# Mutating a nanobody against a GNAT family acetyltransferase

The target is an acetyltransferase (GNAT) family protein from Flavobacteriaceae.

Target sequence: MTINLLTTENITVEMENQMVKLFKQLNPGLQLNPLAKIMEKKNQLSLVYCQEGDQIIGMASMCTYNVFSGSKGIVEDVVVDTAYRGRGLGRQLMEKLLTIAEQKGLTEVLLFTGNHRQSAIRLYTKLGFEKSQSGMYRLKLDQN

Starting nanobody, numbered sequentially rather than by an antibody scheme: EVQLVESGGGLVQAGGSLRLSCVASGIDVKDHALAWYRQPPGNERDWVATIEDENTYYADSVKGRFTVSRDNAKNTLYLQMNSLEPEDTATYYCWDEADNIWGQGTLVTVSS

Backbone model:
Amino acid sequence: MTINLLTTENITVEMENQMVKLFKQLNPGLQLNPLAKIMEKKNQLSLVYCQEGDQIIGMASMCTYNVFSGSKGIVEDVVVDTAYRGRGLGRQLMEKLLTIAEQKGLTEVLLFTGNHRQSAIRLYTKLGFEKSQSGMYRLKLDQN
Amino acid sequence: EVQLVESGGGLVQAGGSLRLSCVASGIDVKDHALAWYRQPPGNERDWVATIEDENTYYADSVKGRFTVSRDNAKNTLYLQMNSLEPEDTATYYCWDEADNIWGQGTLVTVSS
Repeated sequence: MTINLLTTENITVEMENQMVKLFKQLNPGLQLNPLAKIMEKKNQLSLVYCQEGDQIIGMASMCTYNVFSGSKGIVEDVVVDTAYRGRGLGRQLMEKLLTIAEQKGLTEVLLFTGNHRQSAIRLYTKLGFEKSQSGMYRLKLDQN
Repeated sequence: EVQLVESGGGLVQAGGSLRLSCVASGIDVKDHALAWYRQPPGNERDWVATIEDENTYYADSVKGRFTVSRDNAKNTLYLQMNSLEPEDTATYYCWDEADNIWGQGTLVTVSS
């Protein structure tokens, strides 16, 4: 079992197919962006994935951005195959992203998690995350 | 300091049942992802079952025979093992994901 960073040089059609199938376990009804779009250089994406043999069994993403107040990352789309949940893969994927965050010189990393997910909150706290005082406000935008 | 202590192992006949316990200190079991692993003699450690929040997960080889549960008041994780087979012979360990801490293990021997 290995955890690797996805690059434009190591992408295959088979990997994309597996990642799409895996993401649909997280949100089966969502129309997905094509992998080519999210891997565009301007998107500043770090996507890490976990393999057992040829099978992709987990993935997690972090987008990075620079503003006056810092160089920041936000974690998105953390998913582990249902058949492989409960084995610490989520922790390993997060540790890989945090290593990348340090290598990029980020000043903070953000994530959102449900308030009821006590096990995830304990893991993130152990990894050094703290609950923010700021709330999240969301405005859905139509693409018309 | 987080500590996990397994107990309840022993010798049992094939087809029998056994319940393992893992008593935790330094954590609340209700707030942690906790798992059972087993190491058959001369082999590597294999995942058996996990309890995380309100969800339980099982290896294919034990589904329908083993049940993971916890008693929050006693701060204890359990593994109920039914319909035991000689292939279930192993040292059983409990594991706390957040702290990456293992217990010392308890030996289960299933005789044919």

All structures and binding effects here come from computation, not experiment.

## Step 1: Aspartate 53 to histidine

Mutating aspartate 53 to histidine in the binder's CDR2 makes predicted binding much weaker. Asp53 hydrogen-bonds to the backbone and side chain of target Ser119, whereas the variant cannot be placed reliably. A bulky ring may be unable to reproduce those bonds. The starting design remains the baseline.

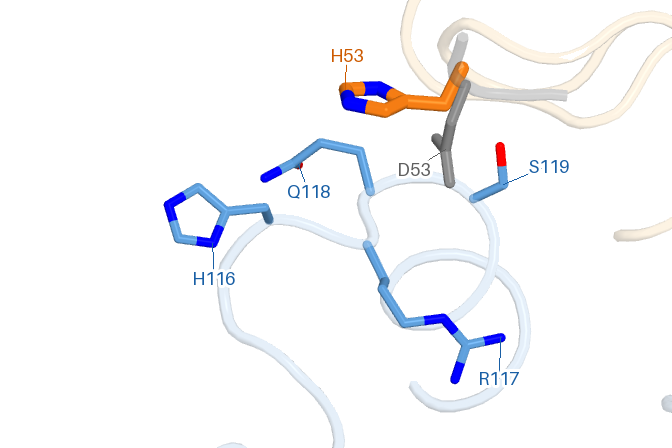
Aspartate 53 to histidine, overlaid on the earlier pose near target Gln118 and Ser119, with the old side chain gray, the new orange and target residues blue. Here and below, any dashes link polar atoms that lie close in one sampled model; the text goes by what most predictions agree on, which may be fewer bonds.

## Step 2: Histidine 32 to aspartate, glutamate 52 to methionine

With Asp32 in CDR1 and Met52 in CDR2, computed binding goes up. His32 rests against target Arg122; Asp32 keeps that contact and adds a salt bridge. Binder Asp99 also gains a bridge to this arginine, while binder Asp31 loses one. Glu52 lies against target Ser119, but Met52 only grazes it and target Gly86.

Charge pairing is a plausible cause, although the two mutations are not separated. Both enter the baseline.

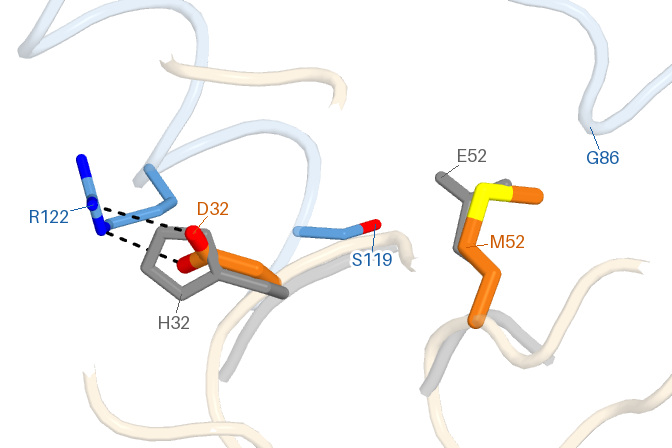
Histidine 32 to aspartate and glutamate 52 to methionine, with target Gly86, Ser119 and Arg122.

## Step 3: Aspartate 32 to histidine, glutamate 97 to glutamine

Restoring His32 while placing Gln97 in CDR3 weakens predicted binding. Gln97 keeps the glutamate's contacts with target Gly88 and Arg91. Binder positions 32 and 99 lose their salt bridges to target Arg122, which pairs with binder Asp31 again. This points to position 32 without isolating it. Neither mutation is kept.

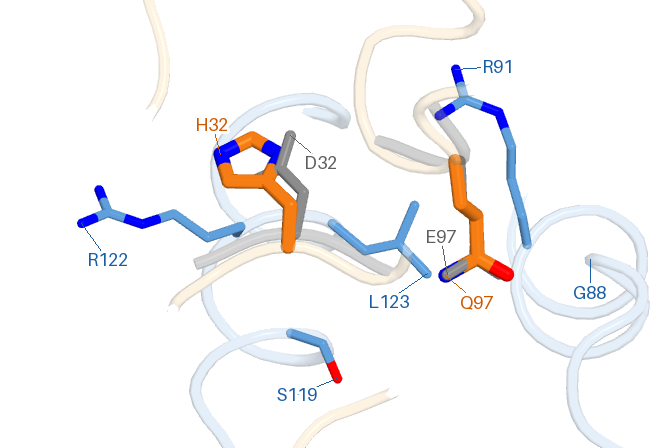
Aspartate 32 to histidine and glutamate 97 to glutamine, with target Gly88, Arg91 and Arg122.

## Step 4: Aspartate 99 to tyrosine

Computed binding goes down with tyrosine at this CDR3 position. Asp99 forms salt bridges with target Arg122 and Lys126; Tyr99 touches both and hydrogen-bonds to the arginine. Binder Ala98 also loses its backbone bond to target Arg91. Neutral contacts seem a poor exchange for charge pairing, and Asp99 stays.

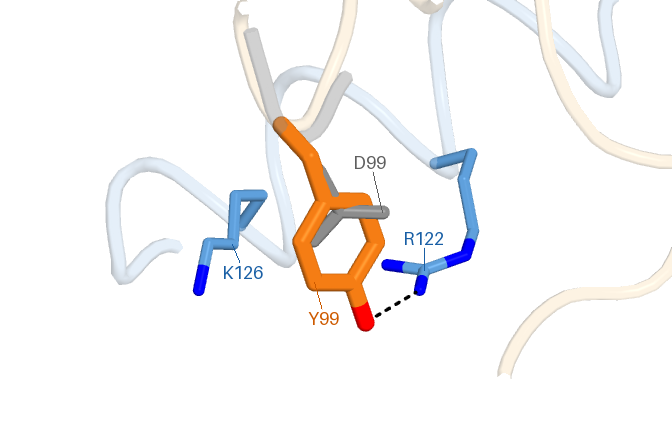
Aspartate 99 to tyrosine, beside target Arg122 and Lys126.

## Step 5: Aspartate 32 to glutamate

Lengthening this CDR1 acid gives weaker predicted binding. Glu32 keeps both the packing and the salt bridge with target Arg122, so the contacts do not explain the loss. The baseline retains Asp32.

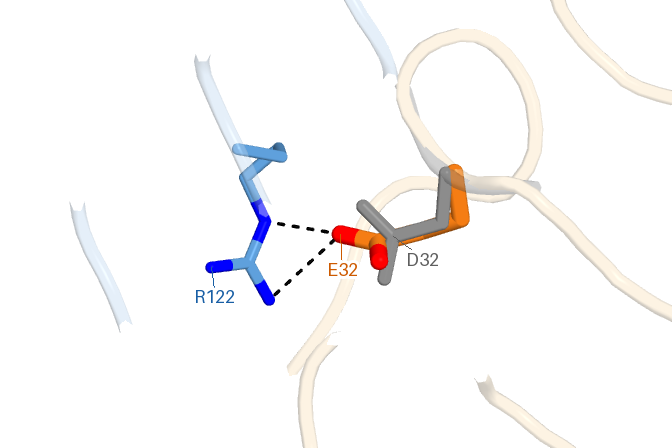
Aspartate 32 to glutamate, beside target Arg122.

## Step 6: Aspartate 32 to tyrosine

Tyrosine at the same position lowers computed binding. Its ring lies against target Arg122 but cannot form a salt bridge, and that arginine trades binder Asp99 for binder Asp31. Asp32 stays: its advantage over tyrosine and glutamate suggests that both charge and length matter.

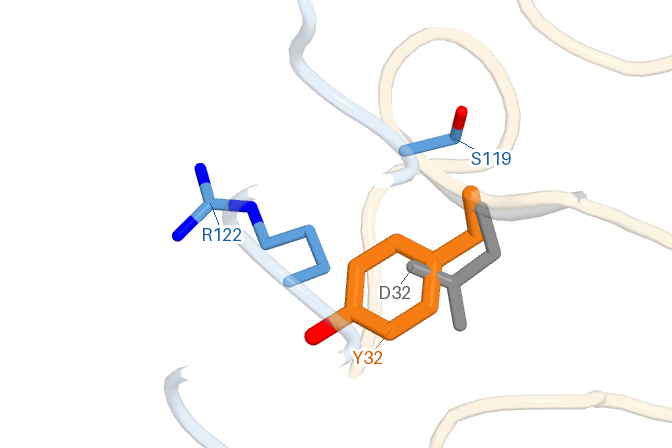
Aspartate 32 to tyrosine, near target Ser119 and Arg122.

## Step 7: Alanine 98 to leucine

With leucine at position 98 in CDR3, predicted binding is far weaker. Ala98 sits against target Arg122 and bonds through its backbone to target Arg91. The variant has no dependable pose, perhaps because a branched side chain cannot fit so close to the target helices. Ala98 is retained.

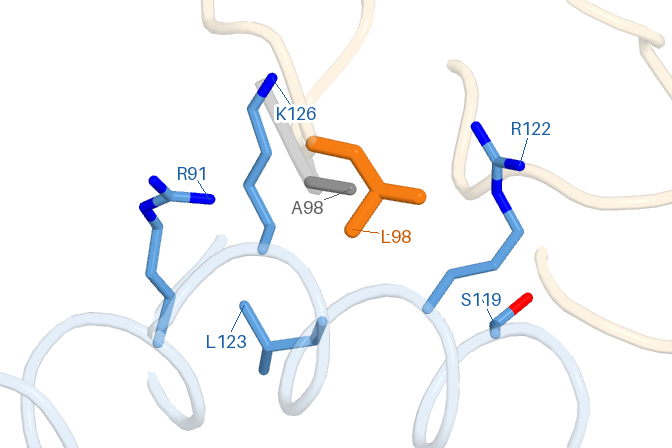
Alanine 98 to leucine, among target Arg91, Arg122, Leu123 and Lys126.

## Step 8: Aspartate 53 to glutamate, tyrosine 57 to phenylalanine

Together, these CDR2 mutations send computed binding down. In the baseline, Asp53 hydrogen-bonds to the backbones of target Gln118 and Ser119 and to the serine's side chain. Glu53 keeps only the side-chain bond and adds packing with target Arg117 and Ser119. Phe57 touches target Arg85 as Tyr57 does. The missing backbone bonds may be responsible, but either mutation could contribute, and both are dropped.

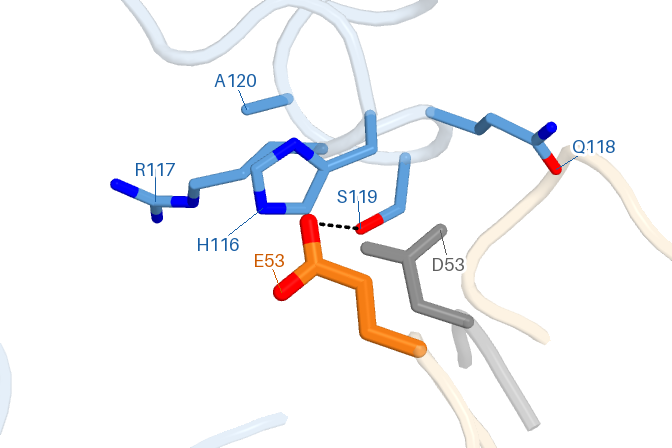
Aspartate 53 to glutamate, near target Arg117, Gln118 and Ser119.

## Step 9: Threonine 50 to tyrosine

Computed binding falls sharply when this CDR2 threonine becomes tyrosine. Thr50 touches target Gly86 and hydrogen-bonds to its backbone. No trustworthy complex emerges for Tyr50, whose ring probably crowds the target loop. The baseline is unchanged.

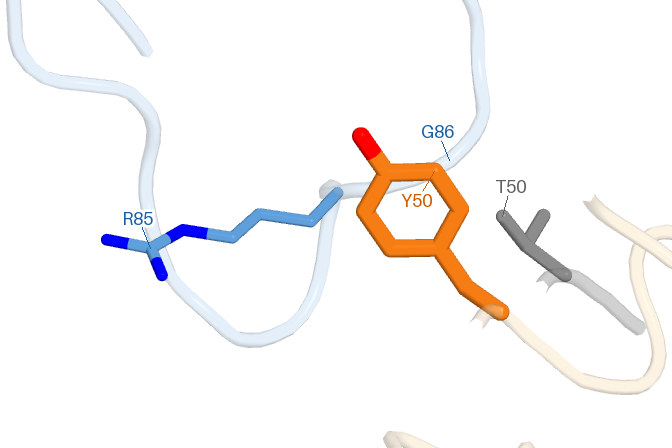
Threonine 50 to tyrosine, beside target Arg85 and Gly86.

## Step 10: Tyrosine 57 to arginine

Arginine at position 57 in CDR2 makes predicted binding much weaker. Tyr57 lies against target Arg85, so the mutation could bring two positive charges together, though the variant's placement is too uncertain to confirm this. Tyr57 stays.

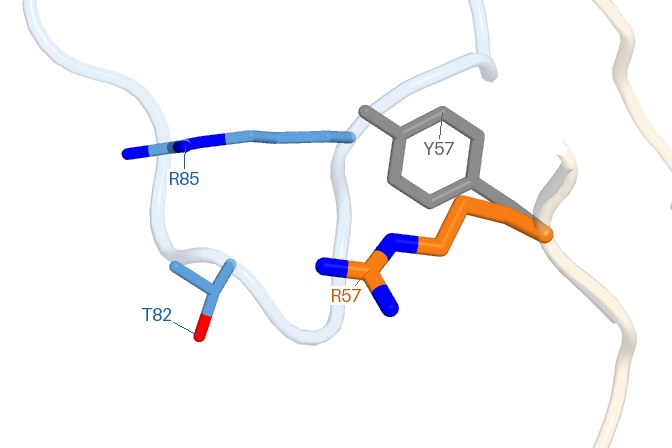
Tyrosine 57 to arginine, overlaid on the earlier pose near target Thr82 and Arg85.

## Step 11: Aspartate 53 to threonine

Predicted binding is weaker with threonine at position 53. Thr53 touches target Gln118 and bonds to target Ser119 through its own backbone, but the aspartate's bonds to the target backbone are gone. A hydroxyl apparently cannot replace the carboxylate, and the mutation is discarded.

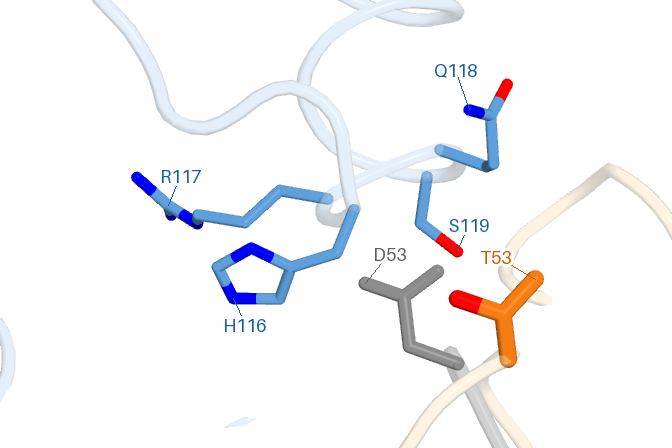
Aspartate 53 to threonine, near target Gln118 and Ser119.

## Step 12: Aspartate 53 to serine

Serine at this position brings computed binding down. Ser53 makes none of the aspartate's hydrogen bonds and scarcely reaches target Ser119. Asp53 stays, and the substitutions tried suggest that a short carboxylate best matches this site.

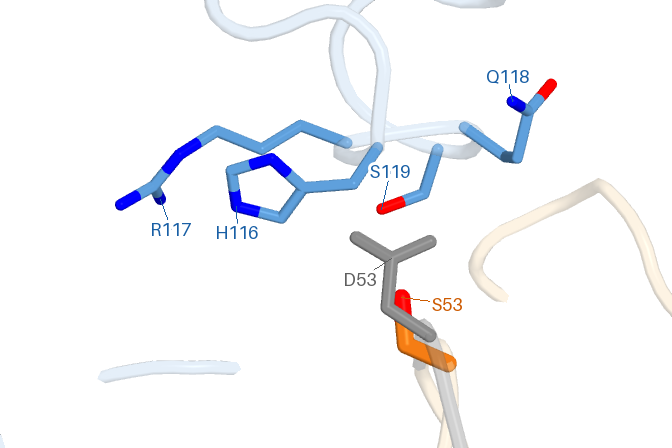
Aspartate 53 to serine, with target His116 through Ser119.

## Step 13: Threonine 50 to serine

Serine at position 50 leaves predicted binding about the same. Like threonine, it touches target Gly86 and hydrogen-bonds to its backbone, so the methyl group appears to add little. The baseline keeps Thr50.

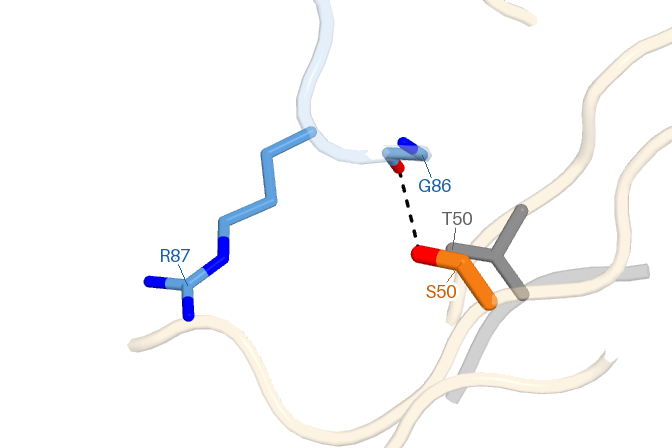
Threonine 50 to serine, beside target Gly86 and Arg87.

## Step 14: Alanine 33 to leucine

Leucine at position 33 in CDR1 strengthens predicted binding. Ala33 only brushes target Ser119, whereas Leu33 settles against target Gly86, plausibly filling space beside a residue with no side chain.

Other contacts shift too. Binder Glu97 and Asn100 gain packing with target Arg91, and binder Asp28 gains a backbone bond to target Arg122. Binder Asp99 loses its bridge to Arg122, and binder Trp95 loses contact with target Arg87. Leu33 joins the baseline.

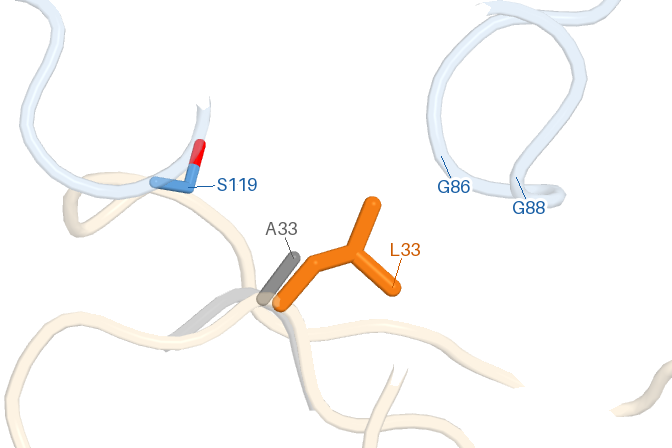
Alanine 33 to leucine, near target Gly86, Gly88 and Ser119.

## Step 15: Threonine 50 to glycine

Computed binding goes up when position 50 becomes glycine. The threonine's hydrogen bond to target Gly86 disappears, as does binder Asp28's bond to target Arg122. However, binder Trp47 and Tyr57 now rest against Gly86, and Trp47 bonds to its backbone. Removing a side chain seems to let its neighbours approach the target loop. Gly50 is carried forward.

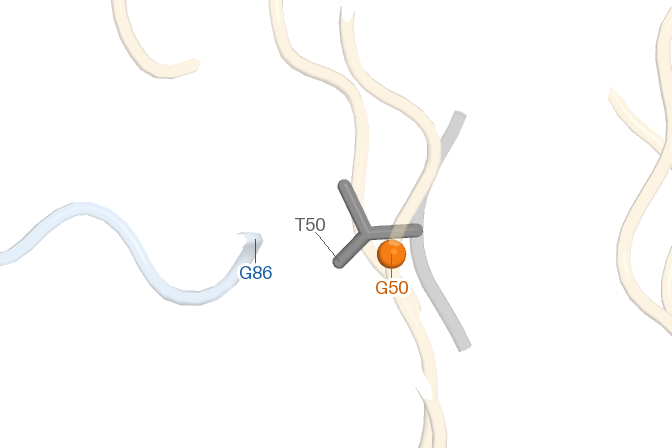
Threonine 50 to glycine, beside target Gly86.

## Step 16: Glycine 50 to aspartate

With aspartate at position 50, predicted binding is far weaker. Gly50 makes only glancing contact with target Gly86, and the variant cannot be positioned with confidence. Burying a charge beside the loop's backbone may be costly. Gly50 stays.

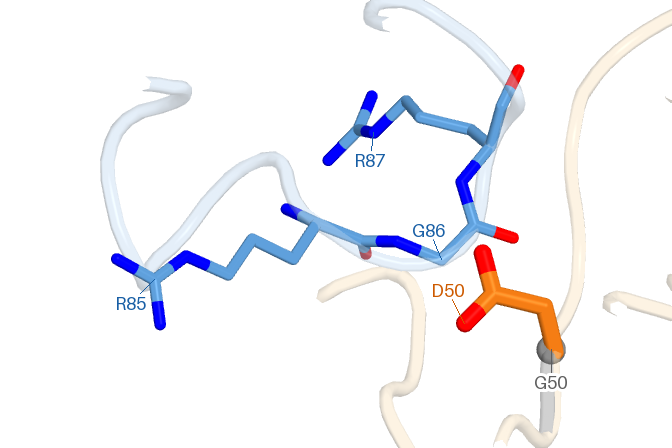
Glycine 50 to aspartate, overlaid on the earlier pose near target Arg85, Gly86 and Arg87.

## Step 17: Aspartate 31 to serine, alanine 98 to glutamine

Combining Ser31 in CDR1 with Gln98 in CDR3 lowers computed binding greatly. Asp31 shares a backbone-to-backbone bond with target Ser119 and touches target Arg122, while Ala98 fits against target Arg122 and Lys126. The variant yields no reliable pose. Crowding at position 98 would agree with step 7, but Ser31 may also contribute. Neither is kept.

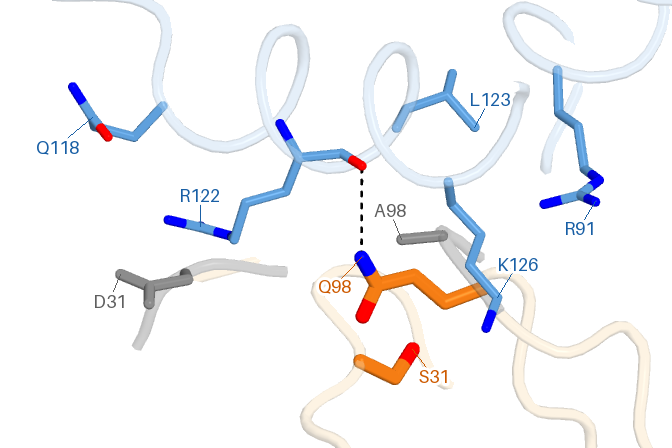
Aspartate 31 to serine and alanine 98 to glutamine, with target Arg91, Arg122 and Lys126.

## Step 18: Glycine 50 to asparagine

Asparagine at position 50 leaves predicted binding much weaker. Its placement near target Gly86 is uncertain, but since it is neutral, charge alone is unlikely to explain step 16. Limited room fits the whole series: glycine does best, serine and threonine are tolerated, and aspartate, asparagine and tyrosine fare badly. Gly50 remains.

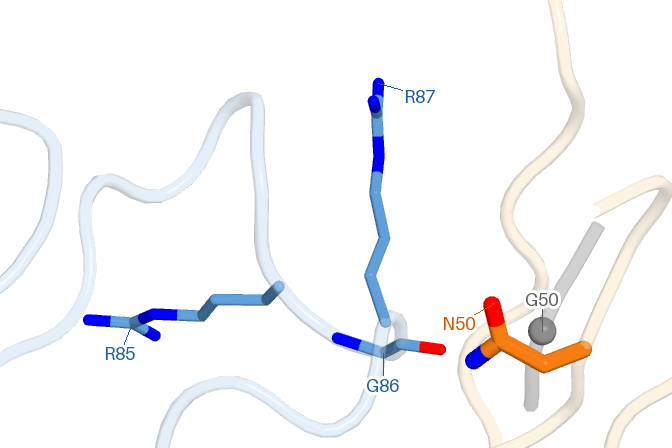
Glycine 50 to asparagine, near target Arg85, Gly86 and Arg87.

## The final design

The best design is the baseline from step 15, with far stronger predicted binding than the start and a moderately confident modelled interface. It carries histidine 32 to aspartate, alanine 33 to leucine, threonine 50 to glycine and glutamate 52 to methionine.

Final sequence: EVQLVESGGGLVQAGGSLRLSCVASGIDVKDDLLAWYRQPPGNERDWVAGIMDENTYYADSVKGRFTVSRDNAKNTLYLQMNSLEPEDTATYYCWDEADNIWGQGTLVTVSS

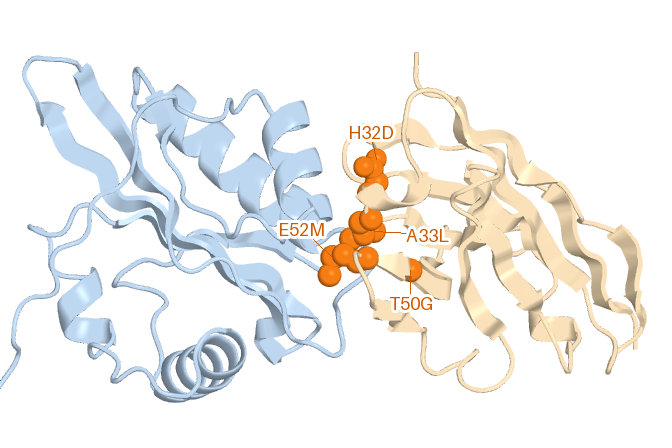
The final complex, with the target pale blue, the binder pale orange and the side chains that differ from the start as orange spheres.

## What this target wants from a binder

Along the target's helices, the predictions favor short acids. In the final model, binder Asp32 and Asp99 pair with target Arg122, Asp99 also pairs with target Lys126, and binder Asp53 hydrogen-bonds to target Ser119. A small alanine suits binder position 98, which joins Glu97 in making backbone bonds to target Arg91.

At the target loop from Arg85 to Gly88, they favor close hydrophobic and aromatic packing. Binder Leu33, Trp47, Tyr57 and Trp95 supply it, with Gly50 apparently leaving them room. The tryptophans are never mutated, and binder Met52 is never tested alone, so their individual value is unknown.

The predictions argue against removing the charge at binder positions 32, 53 or 99, lengthening Asp32 and probably Asp53, adding bulk at positions 50 or 98, and placing arginine at position 57, opposite target Arg85.